What is the target here? It is a helix-turn-helix protein from the bacterial family Pseudonocardiaceae, and the sequence shown may be one domain of it. Proteins with this fold typically bind DNA.

Target sequence: MSQNLDEFAGNSAADADQARIDAEDCGRLIEVARTEKGWSRTHLAETAGVPETEVIAFEEGRTSPVEPMLSTLLQAMGHI

Where does the binder sit? The site is mostly helical, with F8, Q18, D22, D25, C26, R28, L29, V32, A33, E36, L70 and L74 in helices, and S64, P65, V66, H79 and I80 in loops. It therefore offers greasy patches edged by charge, much of it acidic.

What does the binder look like at the outset? It is an antibody Fv, a heavy-chain and a light-chain variable domain, numbered here sequentially along each chain.

Starting heavy and light chains: VH: EVQLQQSGPELEKPGASVKISCKASGYTFTNYAMNWVKQSNGKSLEWIGNIDPGTGKTSYNQKFKGRATLTVDKSSSTAYMQLKSLTSEDSAVYYCARDGNFLNFLVYWGQGTTLTVSS VL: DIQMTQSPASLSASVGETVTITCRASKNILFLLAWYQQKQGKSPQLLVYNADKLEEGVPSRFSGSGSGTQFSLKINSLQPEDFGSYYCQHYLSSPWTFGGGTKLEIK

Backbone model:
């Protein structure tokens, strides 16, 4: 295995790890907020006006936590 | 490794303006919002606002909007906070603080800059 | 704005004691709460984020708990270096307000 994992500016291994952690934290936040209200993922998606597949991906930490998705979901639930 | 180095103490007269700098090192500057916090009387903490260094987008506590201006210089990894129309109530310690990438808890703090406003 | 009410405002305790500091939010902030420690003459330092997660390097005698509107920071077996001021802060929506602080002093 060659030494080929030099860091790029803005694309270090530490930055990639942080992005994954952020996605997991934001996904957990939405799951906690939704389940606290007793809402299904379907109900959240309908209320927020987004596809259910996007809610599922977001909650599972598979989507980059780029705004406006986090705010949209929280607003639909009345948390902000 | 992460360091936020602030500019030195400021002494100003009422009505003046001041600009405080915060030089960041040890991380990718454009990946994290830079926040500014005022501490009055060694006690009360108030969030002033933040700036996204990648886009220049700012958000302000309404209490400081119109008087505080946040800017960045990406080439030097430096954030700035300008306060204008100073009064004695602006005498405080001002901190810069970097948040987490997406959630806004304040992970790293500068050493603070003391501003004294007196006639 | 979301108000953060922190109590007590000051607290005296001896080394080896266990103390608890509380923070109440004026509305549901989910788990979006952090705790900071500020030693005399120093800047604040992050202790706990997301209500109950310890920041890297923070001793395990610190623990955070709570969700919604009621939160606590517990310090087991106080050490000399734990004396100082403690602040909570929410980060649900702007502005991100702080509690009024708790000064922890040597009895």
């Amino acid at each position: 295995m060659s030494q080929n994992l030099d860091e790029f500016a803005g694309n270090s291994a530490a930055d990639a790890d942080q992005a994954r952690i952020d996605a997991e934290d934001c996904g957990r936040l939405i799951e906690v907020a939704r389940t606290e209200k007793g809402w299904s993922r379907t109900h959240l998606a309908e209320t927020a006006g987004v596809p259910e597949t996007e809610v599922i991906a977001f909650e599972e930490g598979r989507t980059s936590p780029v705004e406006p998705m986090l705010s949209t979901l929280l607003q639909a639930m009345g948390h902000i | 490794e992460v360091q936020l180095q602030q500019s030195g103490p400021e002494l100003e007269k009422p009505g003046a303006s001041v600009k405080i700098s915060c030089k960041a090192s040890g991380y990718t500057f454009t990946n994290y919002a830079m926040n500014w916090v005022k501490q009055s009387n060694g006690k009360s903490l108030e969030w002033i606002g933040n700036i996204d260094p990648g886009t220049g987008k700012t958000s302000y506590n309404q209490k400081f909007k119109g008087r505080a201006t946040l800017t960045v210089d990406k080439s030097s990894s430096t954030a700035y906070m300008q306060l204008k129309s100073l009064t004695s109530e602006d005498s405080a310690v001002y901190y810069c603080a970097r948040d987490g990438n997406f959630l806004n808890f304040l992970v790293y703090w500068g050493q603070g800059t003391t501003l004294t406003v007196s006639s | 704005d979301i108000q953060m009410t922190q109590s007590p405002a000051s607290l005296s305790a001896s080394v080896g004691e266990t103390v608890t500091i509380t923070c109440r939010a004026s509305k549901n902030i989910l788990f979006l709460l952090a705790w900071y420690q500020q030693k005399q003459g120093k800047s604040p330092q992050l202790l706990v984020y997301n209500a109950d997660k310890l920041e890297e390097g923070v001793p395990s005698r610190f623990s955070g708990s709570g969700s919604g509107t009621q939160f606590s920071l517990k310090i087991n077996s106080l050490q000399p270096e734990d004396f100082g001021s403690y602040y909570c802060q929410h980060y649900l929506s702007s502005p991100w307000t702080f509690g009024g602080g708790t000064k922890l002093e040597i009895k």

In the starting model, heavy-chain F102 in CDR-H3 lies against target D22, C26, P65, V66 and L70, with N101 and L103 beside it. Light-chain CDR-L1 supplies L30, F31 and L32 around target L29, while K27 and N28 hydrogen-bond to the backbone of H79 and to E36. Light-chain L92 in CDR-L3 touches I80.

How far can these results be trusted? Every structure and every outcome below is computed, not measured, so real binding remains unknown. Each mutant is compared with the parent, the best design so far.

What happens when heavy-chain F102D is combined with light-chain L30I? The double mutant is predicted to bind far worse, and the parent stays. Heavy-chain F102 fills a largely greasy patch around C26, P65, V66 and L70, and light-chain L30 packs against L29, A33 and H79. The model finds no reliable placement for the mutant. A likely reason is that D102 brings negative charge to a greasy patch beside acidic D22.

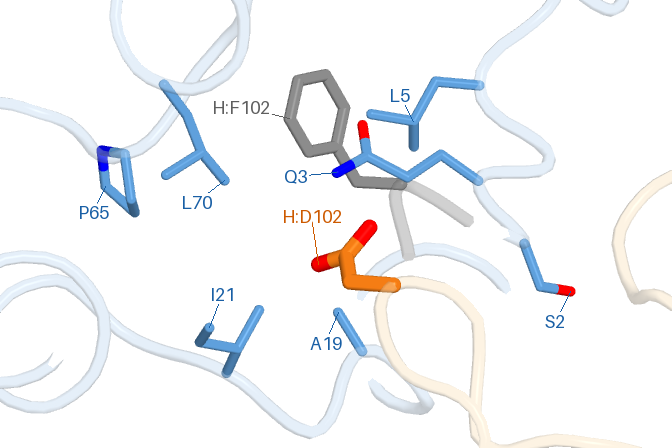
Heavy-chain F102D in close-up, with the old side chain gray, the new one orange and target residues including L5, I21, P65 and L70 blue. In every panel, a dashed line is a polar contact in that particular model; the text goes by what most predictions agree on, which may be fewer bonds.

Can light-chain L30W/F31W, two tryptophans side by side in CDR-L1, serve this site? In silico the mutant underperforms the parent by a wide margin and is dropped. L30 rests on target L29, A33 and H79, and F31 on R28, L29 and V32. With both replaced, no dependable pose emerges. The added bulk may be too much for these helix-facing positions, though the pair alone can't say which tryptophan matters.

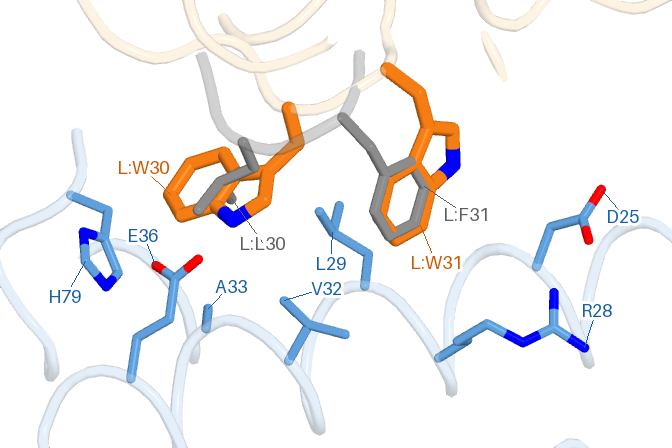
Light-chain L30W/F31W, drawn with target R28, L29, V32, A33 and H79.

And if heavy-chain F102S is joined by light-chain N50L? This mutant is expected to reduce affinity greatly, so the parent carries on. Heavy-chain F102 gives up its broad contact with D22, C26, P65, V66 and L70, whereas light-chain N50, in CDR-L2, only grazes D25 to begin with. The model again loses its grip on the pose. Serine is small and polar, which probably leaves the greasy patch unfilled.

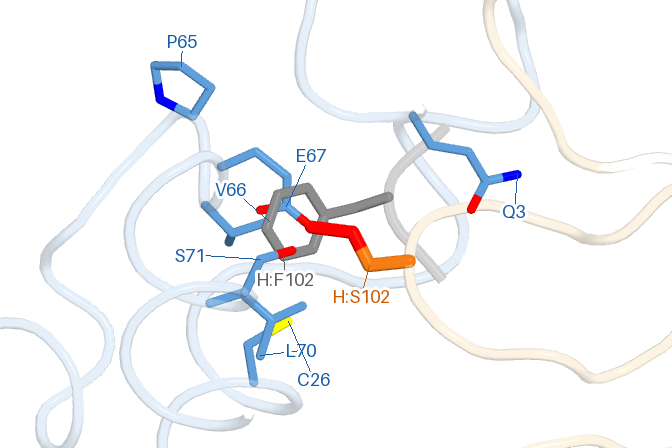
Heavy-chain F102S, shown near target C26, P65, V66 and L70.

What does light-chain L30W do by itself? It is predicted to bind far worse than the parent, which is kept. Leucine at this CDR-L1 position packs on target L29, A33 and H79, and the tryptophan version has no trustworthy placement. Because this mutation stands alone, the loss belongs to it; excess size is the simplest inference.

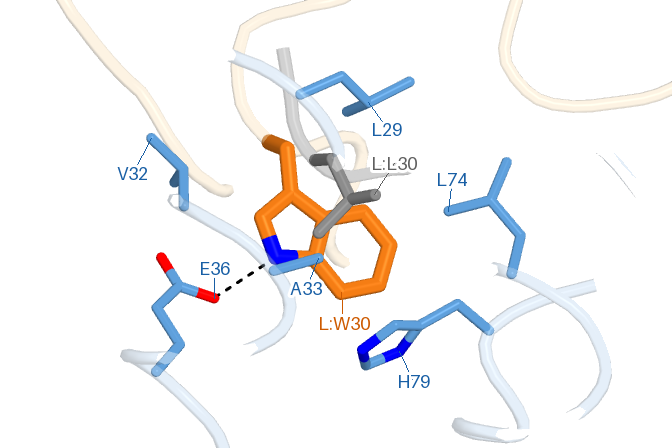
Light-chain L30W, with target L29, V32, A33 and H79 among the residues drawn.

Does heavy-chain F102Y with light-chain N28D keep the interface together? No: the mutant falls far behind the parent in silico and is set aside. Heavy-chain F102 covers D22, C26, P65, V66 and L70, and light-chain N28, in CDR-L1, hydrogen-bonds to E36. Neither set of contacts can be read with confidence in the mutant. D28 would set one acid against another at E36, a plausible cause, but the share owed to Y102 is unresolved.

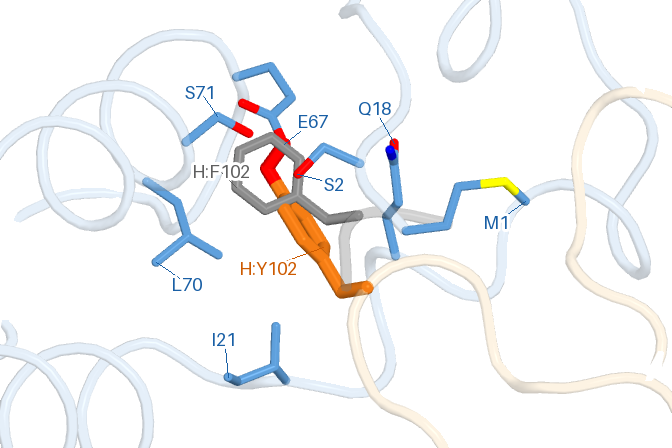
Heavy-chain F102Y, drawn with target residues including Q18, I21, L70 and S71.

How does heavy-chain N101K fare alongside light-chain L32F? Badly: a large loss of affinity is expected, and the parent remains. Heavy-chain N101 in CDR-H3 packs on target D22, and light-chain L32 in CDR-L1 packs on L29. The mutant's pose is unreliable. A lysine near an aspartate looks favorable on charge alone, so the contacts don't explain this result, nor do they show which mutation is to blame.

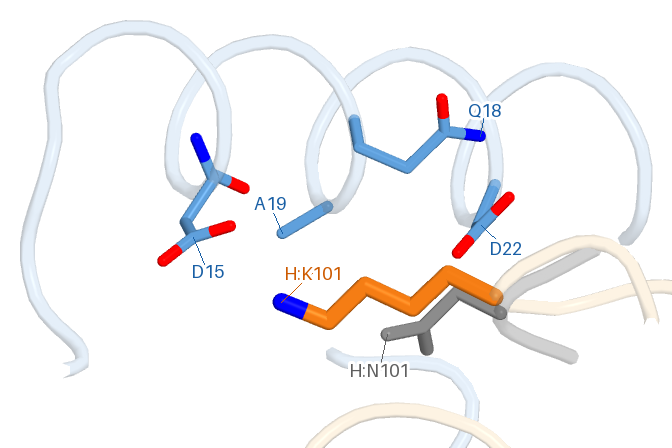
Heavy-chain N101K, laid onto the parent's pose near target D15, Q18, A19 and D22.

What if light-chain F31 becomes tyrosine, as F31Y? This mutant outperforms the parent in silico and becomes the new parent. F31 packs on target R28, L29 and V32; Y31 keeps L29 and V32, gives up R28, and gains a hydrogen bond to the backbone of L29. The whole pose shifts, and light-chain K53 no longer sits close to the like-charged R28. Tyrosine's polar hydroxyl plausibly helps by adding a hydrogen bond while the ring stays packed.

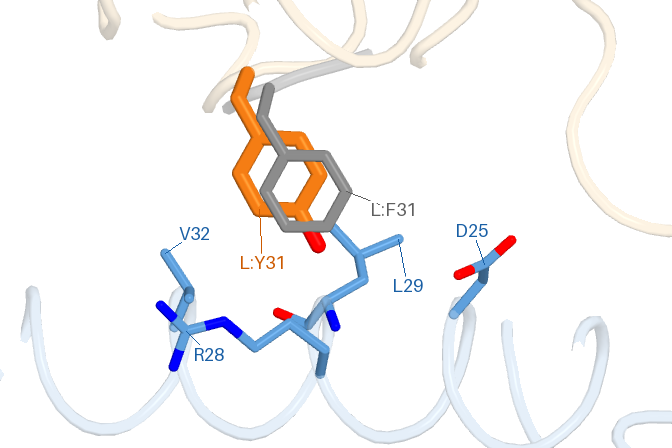
Light-chain F31Y, beside target D25, R28, L29 and V32.

Can the new parent accept heavy-chain L103G together with light-chain K27P? The prediction is far worse binding, and the parent is unchanged. Heavy-chain L103 in CDR-H3 packs on target C26, while the side chain of light-chain K27 in CDR-L1 hydrogen-bonds to the backbone of H79. The model no longer settles on a pose. Glycine has no side chain to pack and proline has no amine to offer, so both contacts are probably forfeited, in unknown proportion.

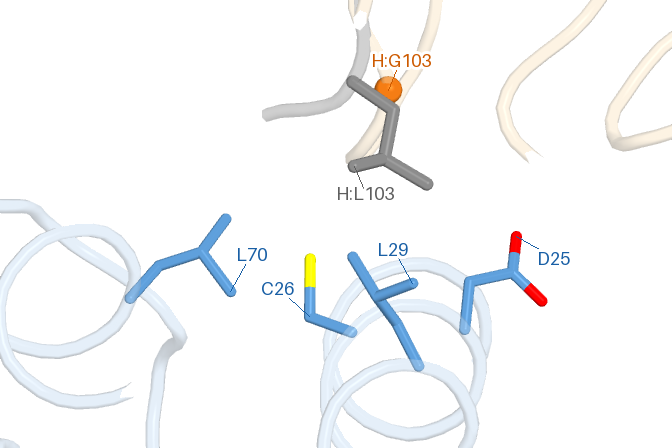
Heavy-chain L103G, laid onto the parent's pose near target D25, C26, L29 and L70.

Is there room for a larger ring, with heavy-chain F102W plus light-chain L92I? The mutant is expected to reduce affinity, and the parent holds. In the current parent, heavy-chain F102 meets F8, D22, C26, P65 and V66. W102 drops F8 and V66 but reaches D25, L29 and L70, and I92 touches H79 as well as I80. Elsewhere, heavy-chain L103 leaves C26 and light-chain K27 loses its bond to H79. Tryptophan's size may disturb these neighbors, although L92I changes at the same time.

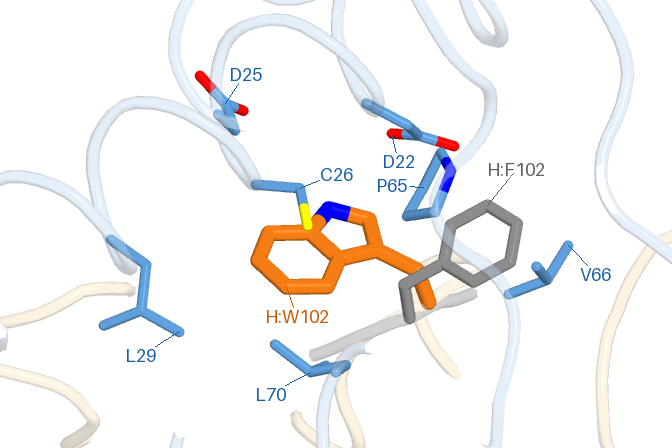
Heavy-chain F102W, surrounded by target D22, D25, C26, L29, P65, V66 and L70.

And a smaller greasy side chain, heavy-chain F102L alone? It too is predicted to bind worse, so phenylalanine stays. L102 still packs on target C26, P65 and V66 but loses F8 and D22. The pose shifts, and heavy-chain N101 picks up D22, evidently without making good the loss. Leucine is greasy but lacks the flat aromatic ring, which probably costs it coverage.

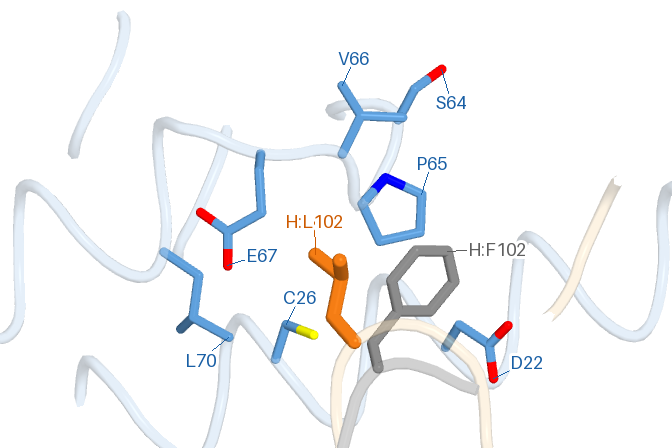
Heavy-chain F102L, with target D22, C26, P65, V66 and L70 among the residues drawn.

What comes of heavy-chain K57G with light-chain Y31F? Nothing much: the mutant performs on a par with the parent in silico and isn't carried forward. Heavy-chain position 57, in CDR-H2, has no steady target contact with either residue. Light-chain F31 regains R28 and keeps L29 and V32, but the hydrogen bond to the L29 backbone goes. One contact seems to be traded for another at little net cost.

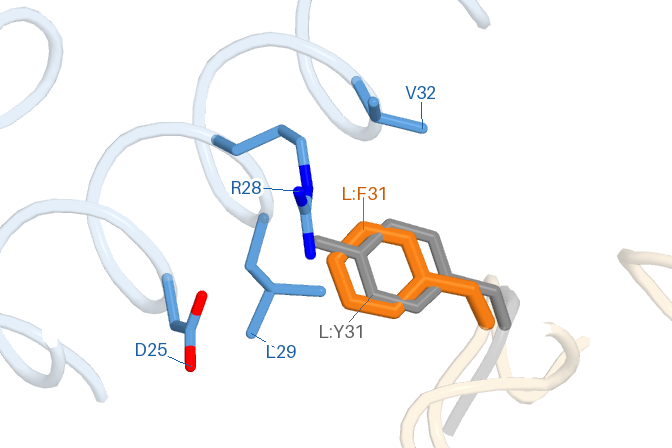
Light-chain Y31F, facing target D25, R28, L29 and V32.

What if heavy-chain K57G is paired with heavy-chain G100N instead? Now the mutant is expected to enhance affinity, and it becomes the parent. Residue 57 still makes no steady contact. In CDR-H3, G100 only brushes target D22, and N100 lightly touches Q18 and D22. Such faint contacts hardly account for the gain, and the two mutations aren't separated here.

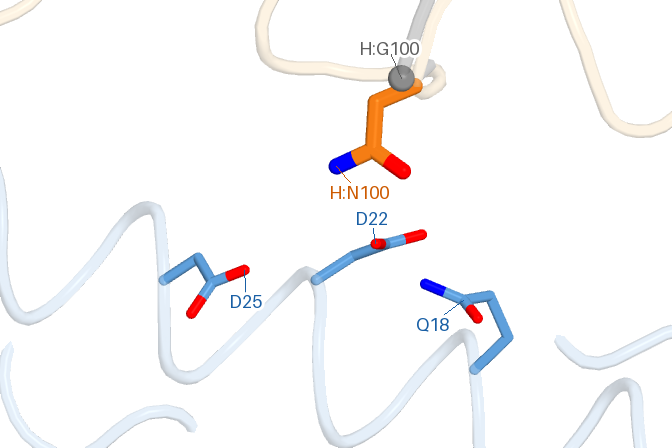
Heavy-chain G100N, near target Q18, D22 and D25.

How does light-chain L30I/Y31F behave in this parent? It outperforms the parent in silico and replaces it. In CDR-L1, I30 keeps target L29, A33 and H79 and adds V32; F31 swaps the hydrogen bond to the L29 backbone for packing on R28, still touching L29 and V32. Meanwhile heavy-chain N100 gains a hydrogen bond to D22, and heavy-chain F102 loses C26. The slightly fuller greasy packing at position 30 may contribute, but the credit belongs to the pair.

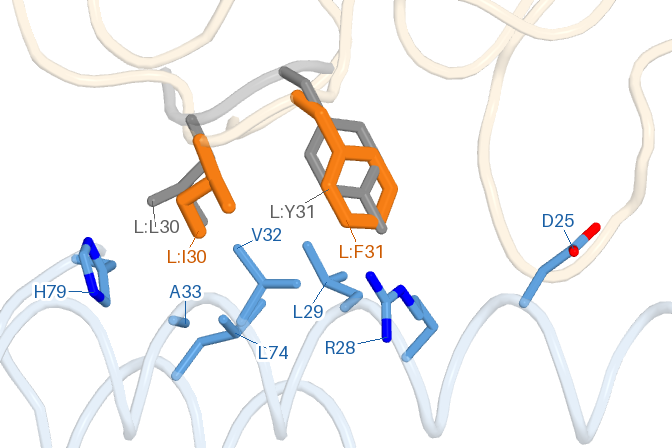
Light-chain L30I/Y31F, with target R28, L29, V32, A33 and H79 among the residues drawn.

Does heavy-chain N100Q, which keeps the amide but lengthens the side chain, work as well? Far from it: predicted binding is much worse, and N100 remains. In the parent, N100 hydrogen-bonds to target D22; with Q100 the model has no firm pose. Since the polar group is the same, the extra length is the likely problem.

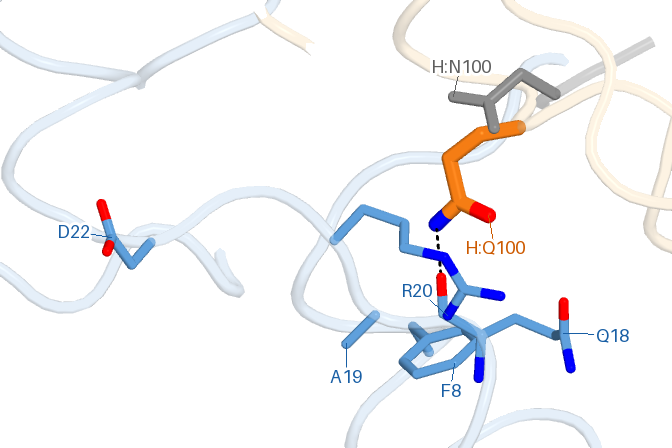
Heavy-chain N100Q, near target F8, Q18, A19, R20 and D22.

Can two greasy light-chain contacts be made polar, as I30S/L92T? The mutant is expected to reduce affinity severely, and the parent is retained. I30 in CDR-L1 packs on target L29, V32, A33 and H79, and L92 in CDR-L3 packs on I80. Neither replacement has a dependable placement. Smaller, more polar side chains suit such greasy surroundings poorly, though the two effects can't be told apart.

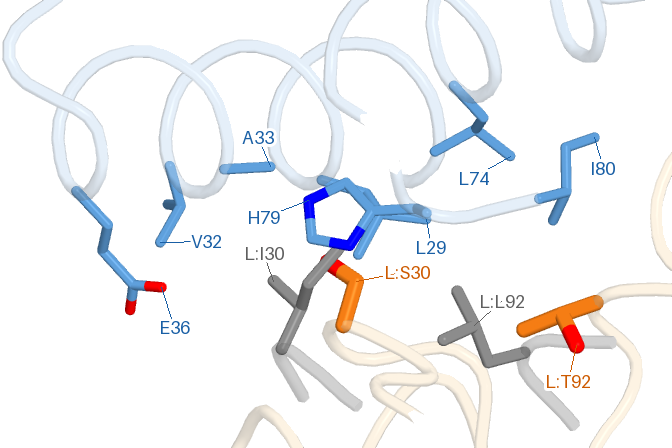
Light-chain I30S/L92T, drawn with target L29, V32, A33, H79 and I80.

Would light-chain N28R improve on asparagine opposite an acid? It is predicted to bind worse, so the parent stands. N28, in CDR-L1, hydrogen-bonds to target E36, and R28 replaces that with a salt bridge to the same residue. On paper the charges match well, so the listed contacts don't explain the drop.

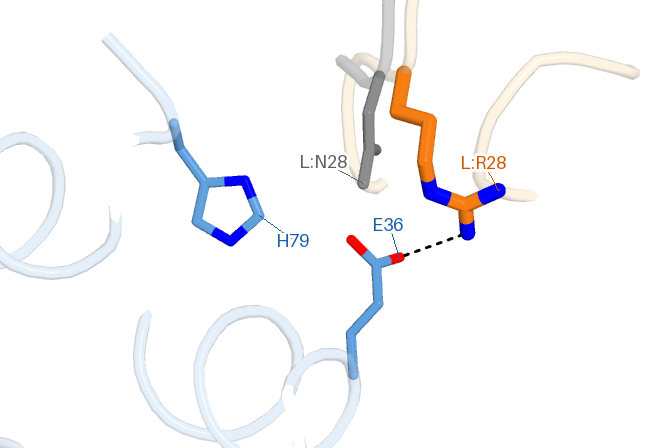
Light-chain N28R, with target E36 and H79.

Which design is best overall? It is the parent that emerges from light-chain L30I/Y31F. It differs from the start by heavy-chain K57G and G100N and light-chain L30I, since light-chain position 31 is phenylalanine again. It is predicted to bind far better than the start, with moderate confidence in its interface.

Final heavy and light chains: VH: EVQLQQSGPELEKPGASVKISCKASGYTFTNYAMNWVKQSNGKSLEWIGNIDPGTGGTSYNQKFKGRATLTVDKSSSTAYMQLKSLTSEDSAVYYCARDNNFLNFLVYWGQGTTLTVSS VL: DIQMTQSPASLSASVGETVTITCRASKNIIFLLAWYQQKQGKSPQLLVYNADKLEEGVPSRFSGSGSGTQFSLKINSLQPEDFGSYYCQHYLSSPWTFGGGTKLEIK

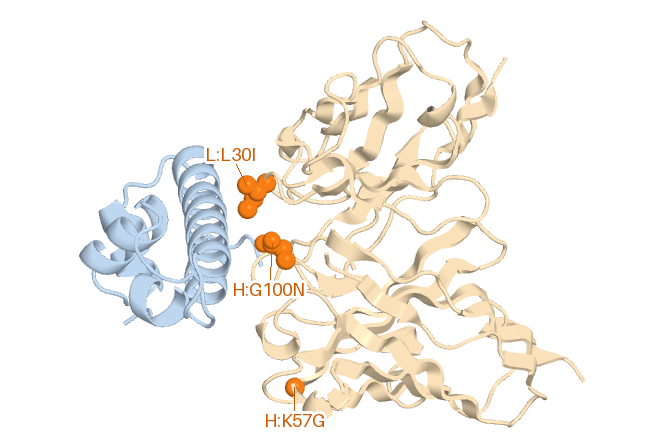
The whole final complex, target pale blue and binder pale orange, with side chains that differ from the start as orange spheres.

What, then, does this target want from a binder? The predictions favor a heavy-chain phenylalanine at 102, set against F8, D22, P65 and V66. Leucine alone does worse, and tryptophan, tyrosine, serine and aspartate all lose in combination with other mutations. Beside it, N100 suits D22, while the longer glutamine does not.

On the light chain, position 30 wants a mid-sized greasy side chain for L29, V32, A33 and H79. Leucine and isoleucine both serve; tryptophan fails alone, and serine fails alongside L92T. Position 31 accepts phenylalanine or tyrosine, with the better choice apparently depending on the surrounding design. Asparagine at 28 is favored opposite E36: arginine is worse despite its salt bridge, and aspartate fails in a pair.

What is best avoided? Polar or acidic replacements in the greasy contacts, and oversized side chains at light-chain 30. Keeping heavy-chain L103 and light-chain K27, L32 and L92 is the cautious choice, though their mutations are tested only in pairs. Heavy-chain G57 is tolerated, but without steady contact its own value stays open.